Side-chain changes in a nanobody modelled against a cytochrome c domain protein

The target was a cytochrome c domain-containing protein from Hyphomicrobiales, and the sequence used may represent only one domain of it. The modelled site combined a helical surface with neighbouring loops. All structures and binding changes described here were computed, and none was confirmed by measurement.

Target sequence: MRVKTFGVSLALGMVISAGAAFAEAGPYSQKQAEDGKTKFNNHCAQCHRPNLAGGTGPALTGDEFKKKWAGKPVAELQTYIHEKMPQNAPGSLGDDQLDPITAFILSKNGVQPGDKDLTKDSSSAQFPK

Starting nanobody (VHH, 124 residues): QVQLQESGGGLEQAGDSLRLSCAASGLIRNVYMAGWFRQAPGKEREFVAYIDIDSGETYYTNSVKGRFTISRDNAKNTVYLQMNSLKPEDTAVYYCARFAPGPGSSYGIPETYWGQGTQVTVSS

Structure prediction before any mutation:
């Protein structure tokens, strides 16, 4: 009865549970979304406002926007923006601008960042419901 | 036709301050946002600052945040850019803009009014 359990088993259990907390990474990096904010203000905010609340163009956040894109691949949003926006010069923006802009829009719609930049090849992720 | 005119540009030294003004020659109906953009030689025009006319909220590009302040004087129909702690990287032609709804549309392409530009040169 000298050594009642010393609590050795308790210390080992805590080490194992720490590794599971970081399983999910989002489809864009935080740095990419920050770059996207700059590009959004250069190209998009004139119609959509810098806070995405909408102006002459529709809001890019909130219930109406989320209903339009909910559950769809991010690639569909990227394609729409590439082909249709800005309305006064459709298709004028390259992927080096559109990918960061899309990341910024995702970040304002509750999508968490991850370790990697959003690209055309990685944009199969889905817009949240 | 309503025109925007910038004034107050010039040659400054690093660390100096400068105030740009943007006056409109007449009334532009339903302006919802005004802003300043700049274009350095060989570069695309870039956003500097916005002021939302409805809320009064202001927005700045990262490189000018804390140094530049956009404001307006409705009685004078004028928008300002106060530029403090100037850097050589601020050298550009500065353009003011105002954004209003196009004729007959609540959604769509805005009617955008641009100034002719004023040169700001900052020497080291």
């Amino acid at each position: 009865m000298r050594v009642k359990t010393f609590g050795v088993s308790l210390a080992l259990g805590m080490v194992i549970s720490a590794g599971a907390a970081f399983a999910e990474a989002g489809p864009y990096s935080q740095k990419q979304a920050e770059d996207g904010k700059t590009k959004f203000n250069n190209h998009c905010a004139q119609c959509h406002r810098p806070n995405l609340a909408g102006g002459t163009g529709p809001a890019l956040t909130g219930d109406e926007f989320k209903k339009k894109w909910a559950g769809k691949p991010v690639a569909e949003l990227q394609t729409y923006i590439h082909e249709k926006m800005p309305q006064n010069a459709p298709g004028s923006l390259g992927d080096d601008q559109l990918d960061p802009i899309t990341a910024f829009i995702l970040s304002k719609n509750g999508v968490q960042p991850g370790d990697k930049d959003l690209t055309k090849d990685s944009s199969s992720a889905q817009f949240p419901k | 036709q309503v025109q925007l005119q910038e004034s107050g540009g010039g040659l400054e030294q690093a660390g100096d301050s400068l105030r740009l003004s943007c006056a409109a020659s007449g009334l532009i109906r339903n302006v919802y946002m005004a802003g300043w953009f700049r274009q350095a030689p060989g570069k695309e025009r870039e956003f500097v600052a916005y002021i939302d006319i409805d809320s009064g909220e202001t927005y700045y590009t990262n490189s000018v945040k804390g140094r530049f302040t956009i404001s307006r004087d409705n009685a004078k129909n004028t928008v300002y850019l106060q530029m403090n702690s100037l850097k050589p990287e601020d050298t550009a032609v500065y353009y003011c803009a105002r954004f209003a709804p196009g004729p007959g549309s609540s959604y769509g392409i805005p009617e955008t009014y641009w100034g002719q530009g004023t040169q700001v040169t900052v020497s080291s």

Residues were numbered sequentially along each chain, without an antibody numbering scheme. The helical part of the site included target K37, N41, N42, A45, Q46 and C47, and the loops supplied R49, P50, N51, G55, T56 and Q87. The nanobody met this surface with all three complementarity-determining regions (CDRs) and part of its framework. Each variant was made from the best nanobody so far, called the working design, and was compared with it.

Changing Y to N at position 50 and Y to D at position 107 gave a large predicted loss in affinity. In CDR2, Y50 had hydrogen-bonded to the backbone of target N41 and to Q46, while packing against N41, A45 and P50. In CDR3, Y107 had rested on target T56, G57 and P58. The variant could not be placed on the target with confidence. Both replacements were shorter and lacked a ring, so lost packing was a likely cause, although their shares could not be separated.

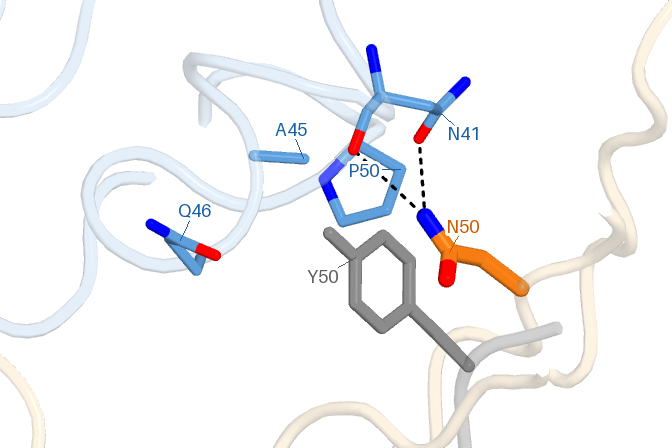
Y to N at position 50 beside target N41, A45, Q46 and P50, with the old side chain in gray, the new one in orange and target residues in blue. Each close-up shows one of several predicted models, with close polar atoms joined by dashes; a bond that most other predictions lack is treated as absent in the text.

With P changed to L at position 110, the nanobody was expected to bind better. In CDR3, the proline had touched only target C47, whereas leucine reached both C47 and Q46. Elsewhere, nanobody Y32 gained contact with target G55, and nanobody I109 lost contact with target Q87. The longer side chain probably covered more of the helical surface, and removing the proline ring may also have let the loop settle differently. This variant became the working design.

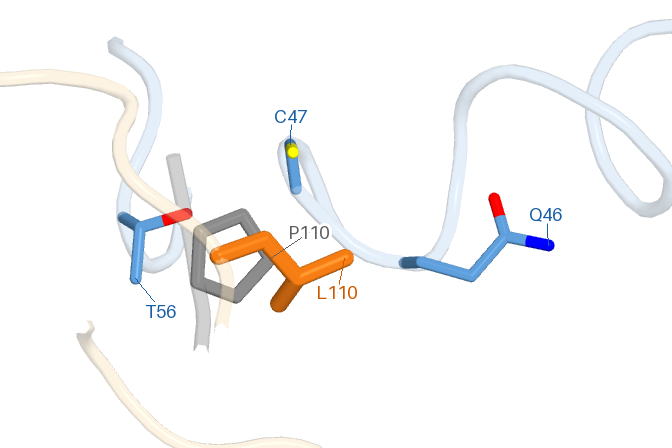
P to L at position 110, shown with target Q46, C47 and T56.

Y to L at position 59, together with G to H at position 108, appeared in the model to strongly disfavor complex formation. Y59 in CDR2 had packed against target P50 and N51, and G108 in CDR3 had formed a backbone-to-backbone hydrogen bond with target T56. No reliable binding arrangement emerged. Histidine may have crowded a close approach between the chains, or leucine may have been a poor substitute for a flat ring against proline.

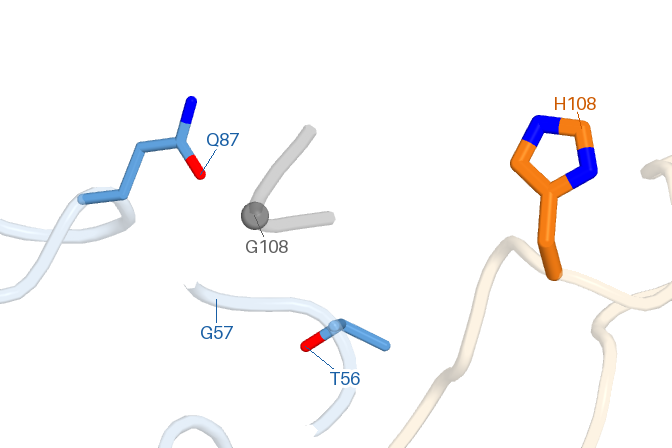
G to H at position 108 near target T56, G57 and Q87, with the variant laid onto the earlier design's pose.

The variant with Y to R at position 32 and G to K at position 108 was predicted to bind far worse than the working design. Y32 in CDR1 had hydrogen-bonded to the backbone of target Q46 and lain against R49, G55 and T56, and G108 had paired with the T56 backbone. The position of the new nanobody on the target was uncertain. Arginine could have been repelled by target R49, and lysine could have been too bulky at 108, but neither effect was isolated.

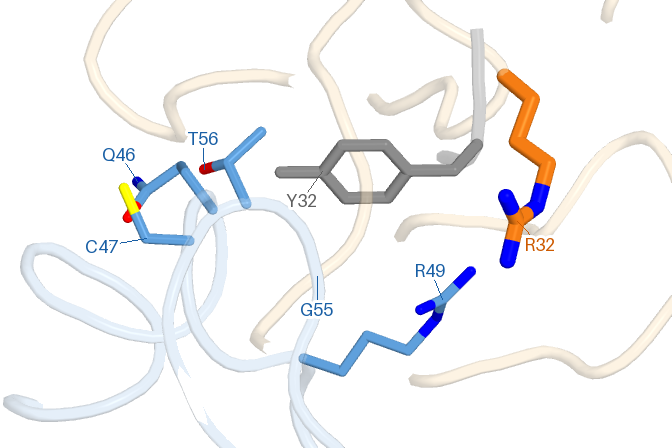
Y to R at position 32 near target Q46, C47, R49, G55 and T56, with the variant laid onto the earlier design's pose.

Changing F to N at position 99 was a major predicted setback. This CDR3 phenylalanine had packed against target Q46, and with asparagine in its place no dependable complex was obtained. Because the change was made alone, it showed that a residue with a modest footprint could matter greatly. The ring may have provided a broad surface for the glutamine while also supporting the base of CDR3, roles that a small amide would fill poorly.

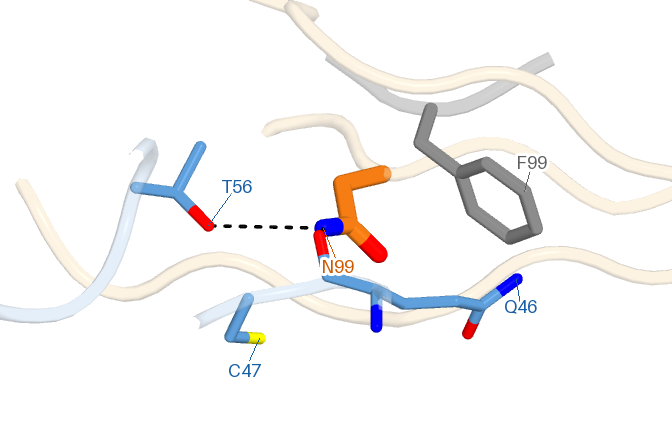
F to N at position 99, shown with target Q46, C47 and T56.

D to Y at position 54, combined with Y to M at position 107, produced a computed loss in affinity. D54 in CDR2 had formed a salt bridge with target R49, which the uncharged tyrosine only grazed. M107 gave up the tyrosine's packing on target T56, G57 and P58 and instead made a backbone hydrogen bond to Q87. That bond apparently did not compensate for the lost charge pairing and packing together.

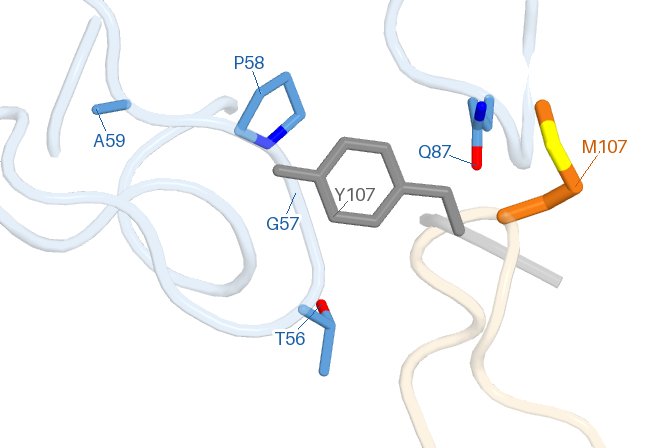
Y to M at position 107, shown with target T56, G57, P58, A59 and Q87.

With D to G at position 54 and Y to G at position 59, the nanobody was expected to bind much worse. Glycine could supply neither the salt bridge to target R49 nor the ring that had covered target P50 and N51, and the model found no convincing placement. Two glycines may also have made CDR2 more flexible and less able to hold its binding shape.

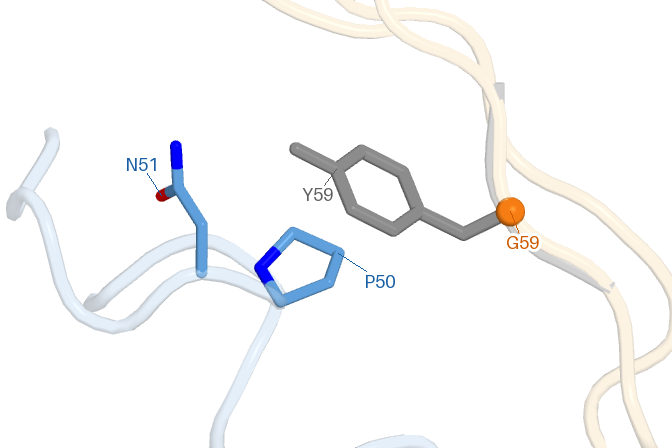
Y to G at position 59 near target P50 and N51, with the variant laid onto the earlier design's pose.

Relative to the working design, D to A at position 54 with Y to D at position 59 seemed to disfavor the modelled complex. Alanine lost the salt bridge to target R49 and made no consistent contact. D59 stayed against target P50, left N51, and added a salt bridge to K37 and a hydrogen bond to N41. Nanobody E57 also gained a hydrogen bond to target N51, while Y107 moved off target P58. The new polar contacts may have cushioned the loss, which was smaller than with two glycines, but they brought no net benefit.

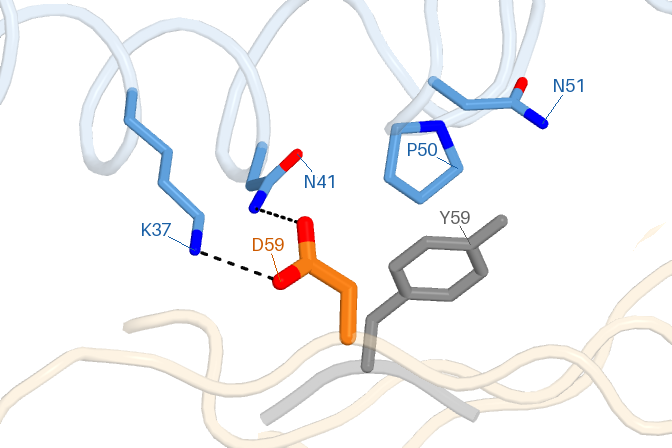
Y to D at position 59, shown with target K37, N41, P50 and N51.

The variant with Y to I at position 32 and Y to F at position 59 was predicted to bind far worse. I32 retained only the contact with target T56, losing R49, G55 and the hydrogen bond to the Q46 backbone. F59 kept target P50 and N51 and also reached R49. Nanobody M33 shifted from target P50 to R49, Y50 stopped packing on target N41, and D54 lost its salt bridge. Since phenylalanine preserved the old contacts, position 32 was the likelier source of the disruption, although this remained an inference.

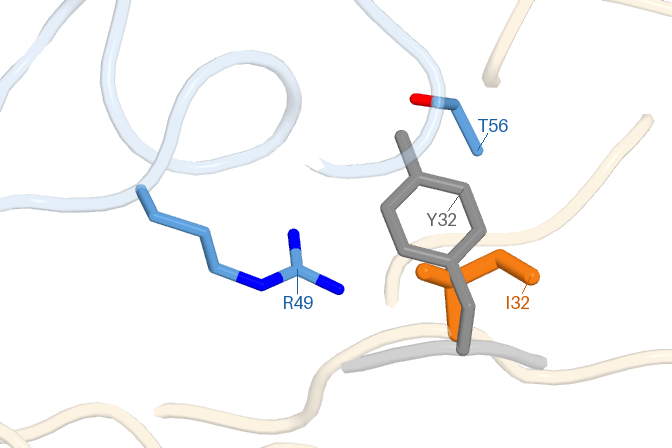
Y to I at position 32 beside target R49 and T56, with the old binder laid onto the new pose.

Y to I at position 107, made alone, was a large computed setback. Isoleucine held no lasting contact where tyrosine had covered target T56, G57 and P58, and a new contact between nanobody M33 and target Q46 did not offset this. A short, branched side chain may have suited this loop poorly. Methionine had been less costly even alongside a second change, so reach or flexibility may have mattered as well as the ring.

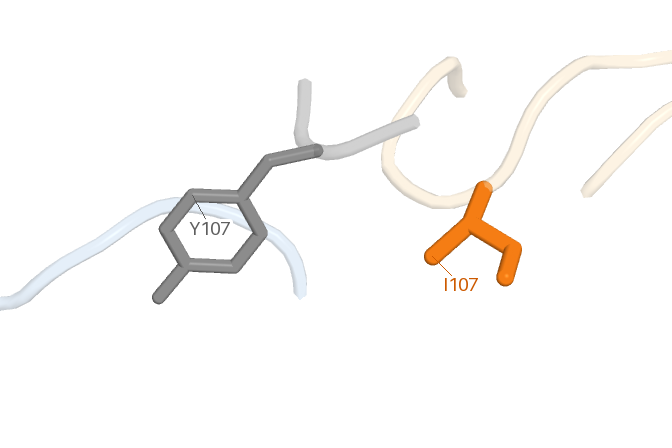
Y to I at position 107, with no target residue near enough to be drawn.

Changing Y to S at position 50 gave a steep predicted fall in affinity, and no trustworthy complex was found. Serine kept a hydroxyl but was probably too short to reach the backbone of target N41 or Q46, and it had no ring to lay against A45 and P50. This single change suggested that the hydroxyl needed the ring to deliver it to the target.

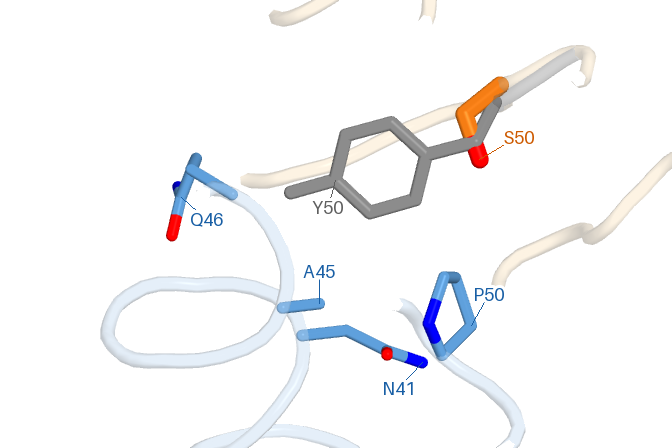
Y to S at position 50 near target N41, A45, Q46 and P50, with the variant laid onto the earlier design's pose.

With L changed to Q at position 110, the nanobody was expected to bind about the same. Glutamine kept the packing on target Q46 and C47 and added both packing and a hydrogen bond at T56. Nanobody Y32 also hydrogen-bonded to target T56, and nanobody M33 and F37 reached target Q46, while Y107 lost target G57. The added bonds may only have repaid the cost of removing water from polar groups. Leucine was retained.

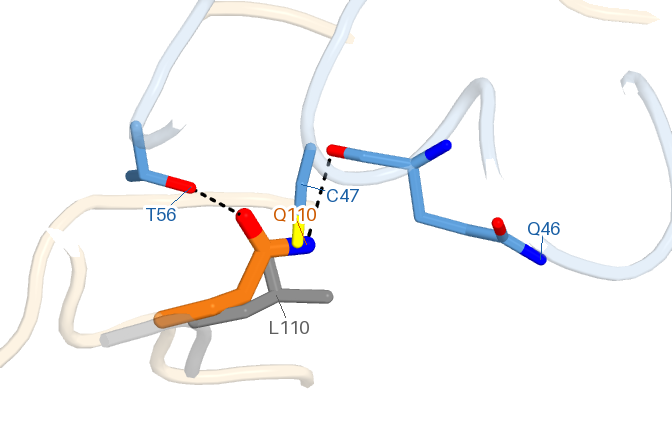
L to Q at position 110, shown with target Q46, C47 and T56.

D to E at position 52, together with Y to R at position 59, appeared to strongly disfavor the predicted complex. D52 in CDR2 had formed a salt bridge with target R49, and Y59 had covered target P50 and N51. The variant had no well-defined position on the target. Glutamate preserved the charge but may have been too long, while arginine brought positive charge to a surface already bearing K37 and R49. Either could have been responsible.

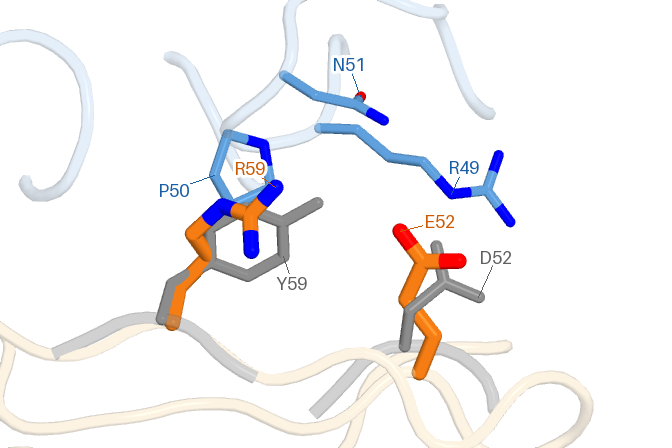
Y to R at position 59 and D to E at position 52 near target R49, P50 and N51, with the variant laid onto the earlier design's pose.

The variant with D to Y at position 52 and L to N at position 110 was computed to bind far worse, and it could not be positioned reliably. Tyrosine removed a charge partner of target R49 and added bulk. Asparagine may have been too short to replace leucine against target Q46 and C47. Polarity alone at 110 was an unlikely explanation, because glutamine had been tolerated there.

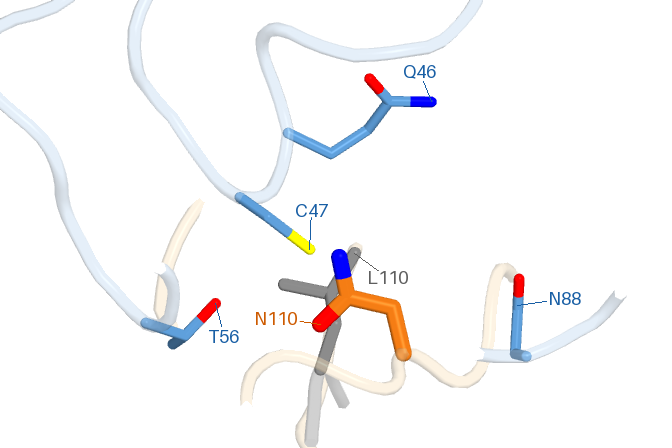
L to N at position 110, shown with target Q46, C47, T56 and N88.

P to K at position 101, combined with G to S at position 108, was a predicted improvement. In CDR3, P101 had touched target T56, and lysine extended this packing to G55, probably through its long hydrocarbon stem. S108 lost the backbone hydrogen bond to target T56 and only brushed T56 and Q87, while nanobody Y107 left target G57 and P58. Those contacts were therefore dispensable in this setting. The contacts did not readily explain the gain, and neither change could be credited alone. Both were carried into the working design.

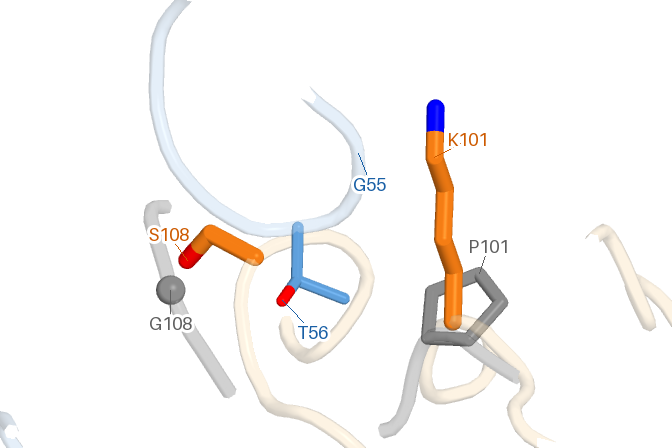
G to S at position 108 and P to K at position 101 beside target G55 and T56, with the old binder laid onto the new pose.

Changing Y to Q at position 32 and Y to L at position 50 gave a large predicted loss in affinity. Q32 touched only target G55 and L50 only target A45, so the hydrogen bonds and most of the packing of both tyrosines disappeared. Nanobody K101 also lost target G55, although Y107 regained target P58. Neither a polar nor a hydrophobic side chain reproduced the contacts of a ring bearing a hydroxyl, and the variant was not kept.

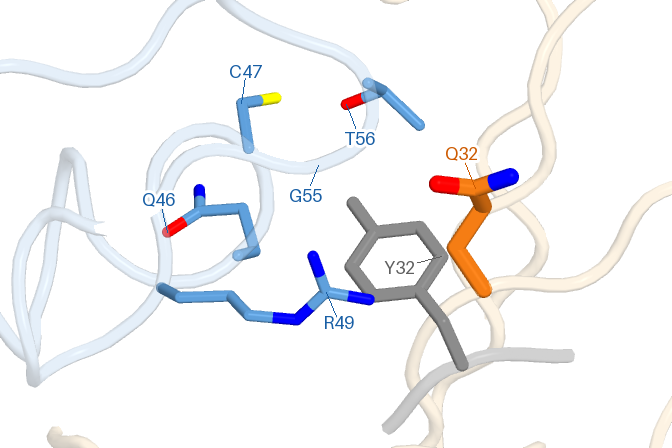
Y to Q at position 32, shown with target Q46, C47, R49, G55 and T56.

The best design overall carried P to K at position 101, G to S at position 108 and P to L at position 110. It was predicted to bind better than the starting nanobody, with a confidently modelled interface.

Final nanobody: QVQLQESGGGLEQAGDSLRLSCAASGLIRNVYMAGWFRQAPGKEREFVAYIDIDSGETYYTNSVKGRFTISRDNAKNTVYLQMNSLKPEDTAVYYCARFAKGPGSSYSILETYWGQGTQVTVSS

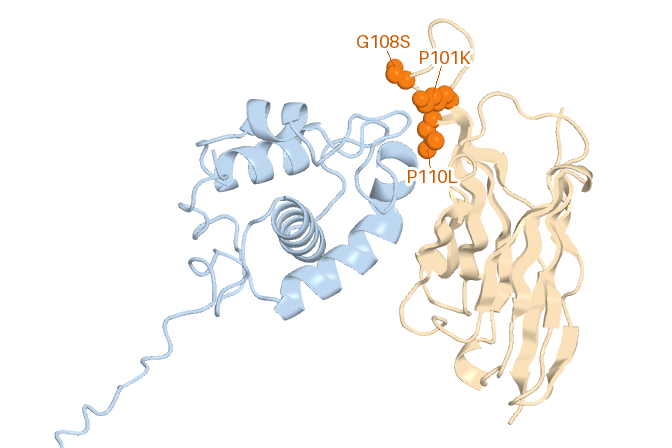
The whole final complex, with the target in pale blue, the nanobody in pale orange and side chains differing from the start as orange spheres.

The predictions favored aromatic side chains around target Q46 and P50. Single changes supported keeping nanobody Y50 and F99, whereas the case for Y32 and Y59 rested on paired changes. They also favored keeping nanobody D52 and D54 opposite target R49, although neither was changed alone. Nanobody M33 against target P50 and framework F47 against target N41 and N42 contributed contacts but were untested, as was nanobody K65, which lay near the like-charged target K37.

In CDR3, the predictions favored leucine at 110 against target Q46, C47 and T56, with glutamine about as good, and lysine at 101 against target G55 and T56 when paired with serine at 108. Tyrosine was preferred at 107 when tested, although it made no notable contact in the final complex. The changes to avoid were small replacements for the interface rings and, less certainly, loss of the acids facing target R49, arginine at 32 or 59, and bulky residues at 108.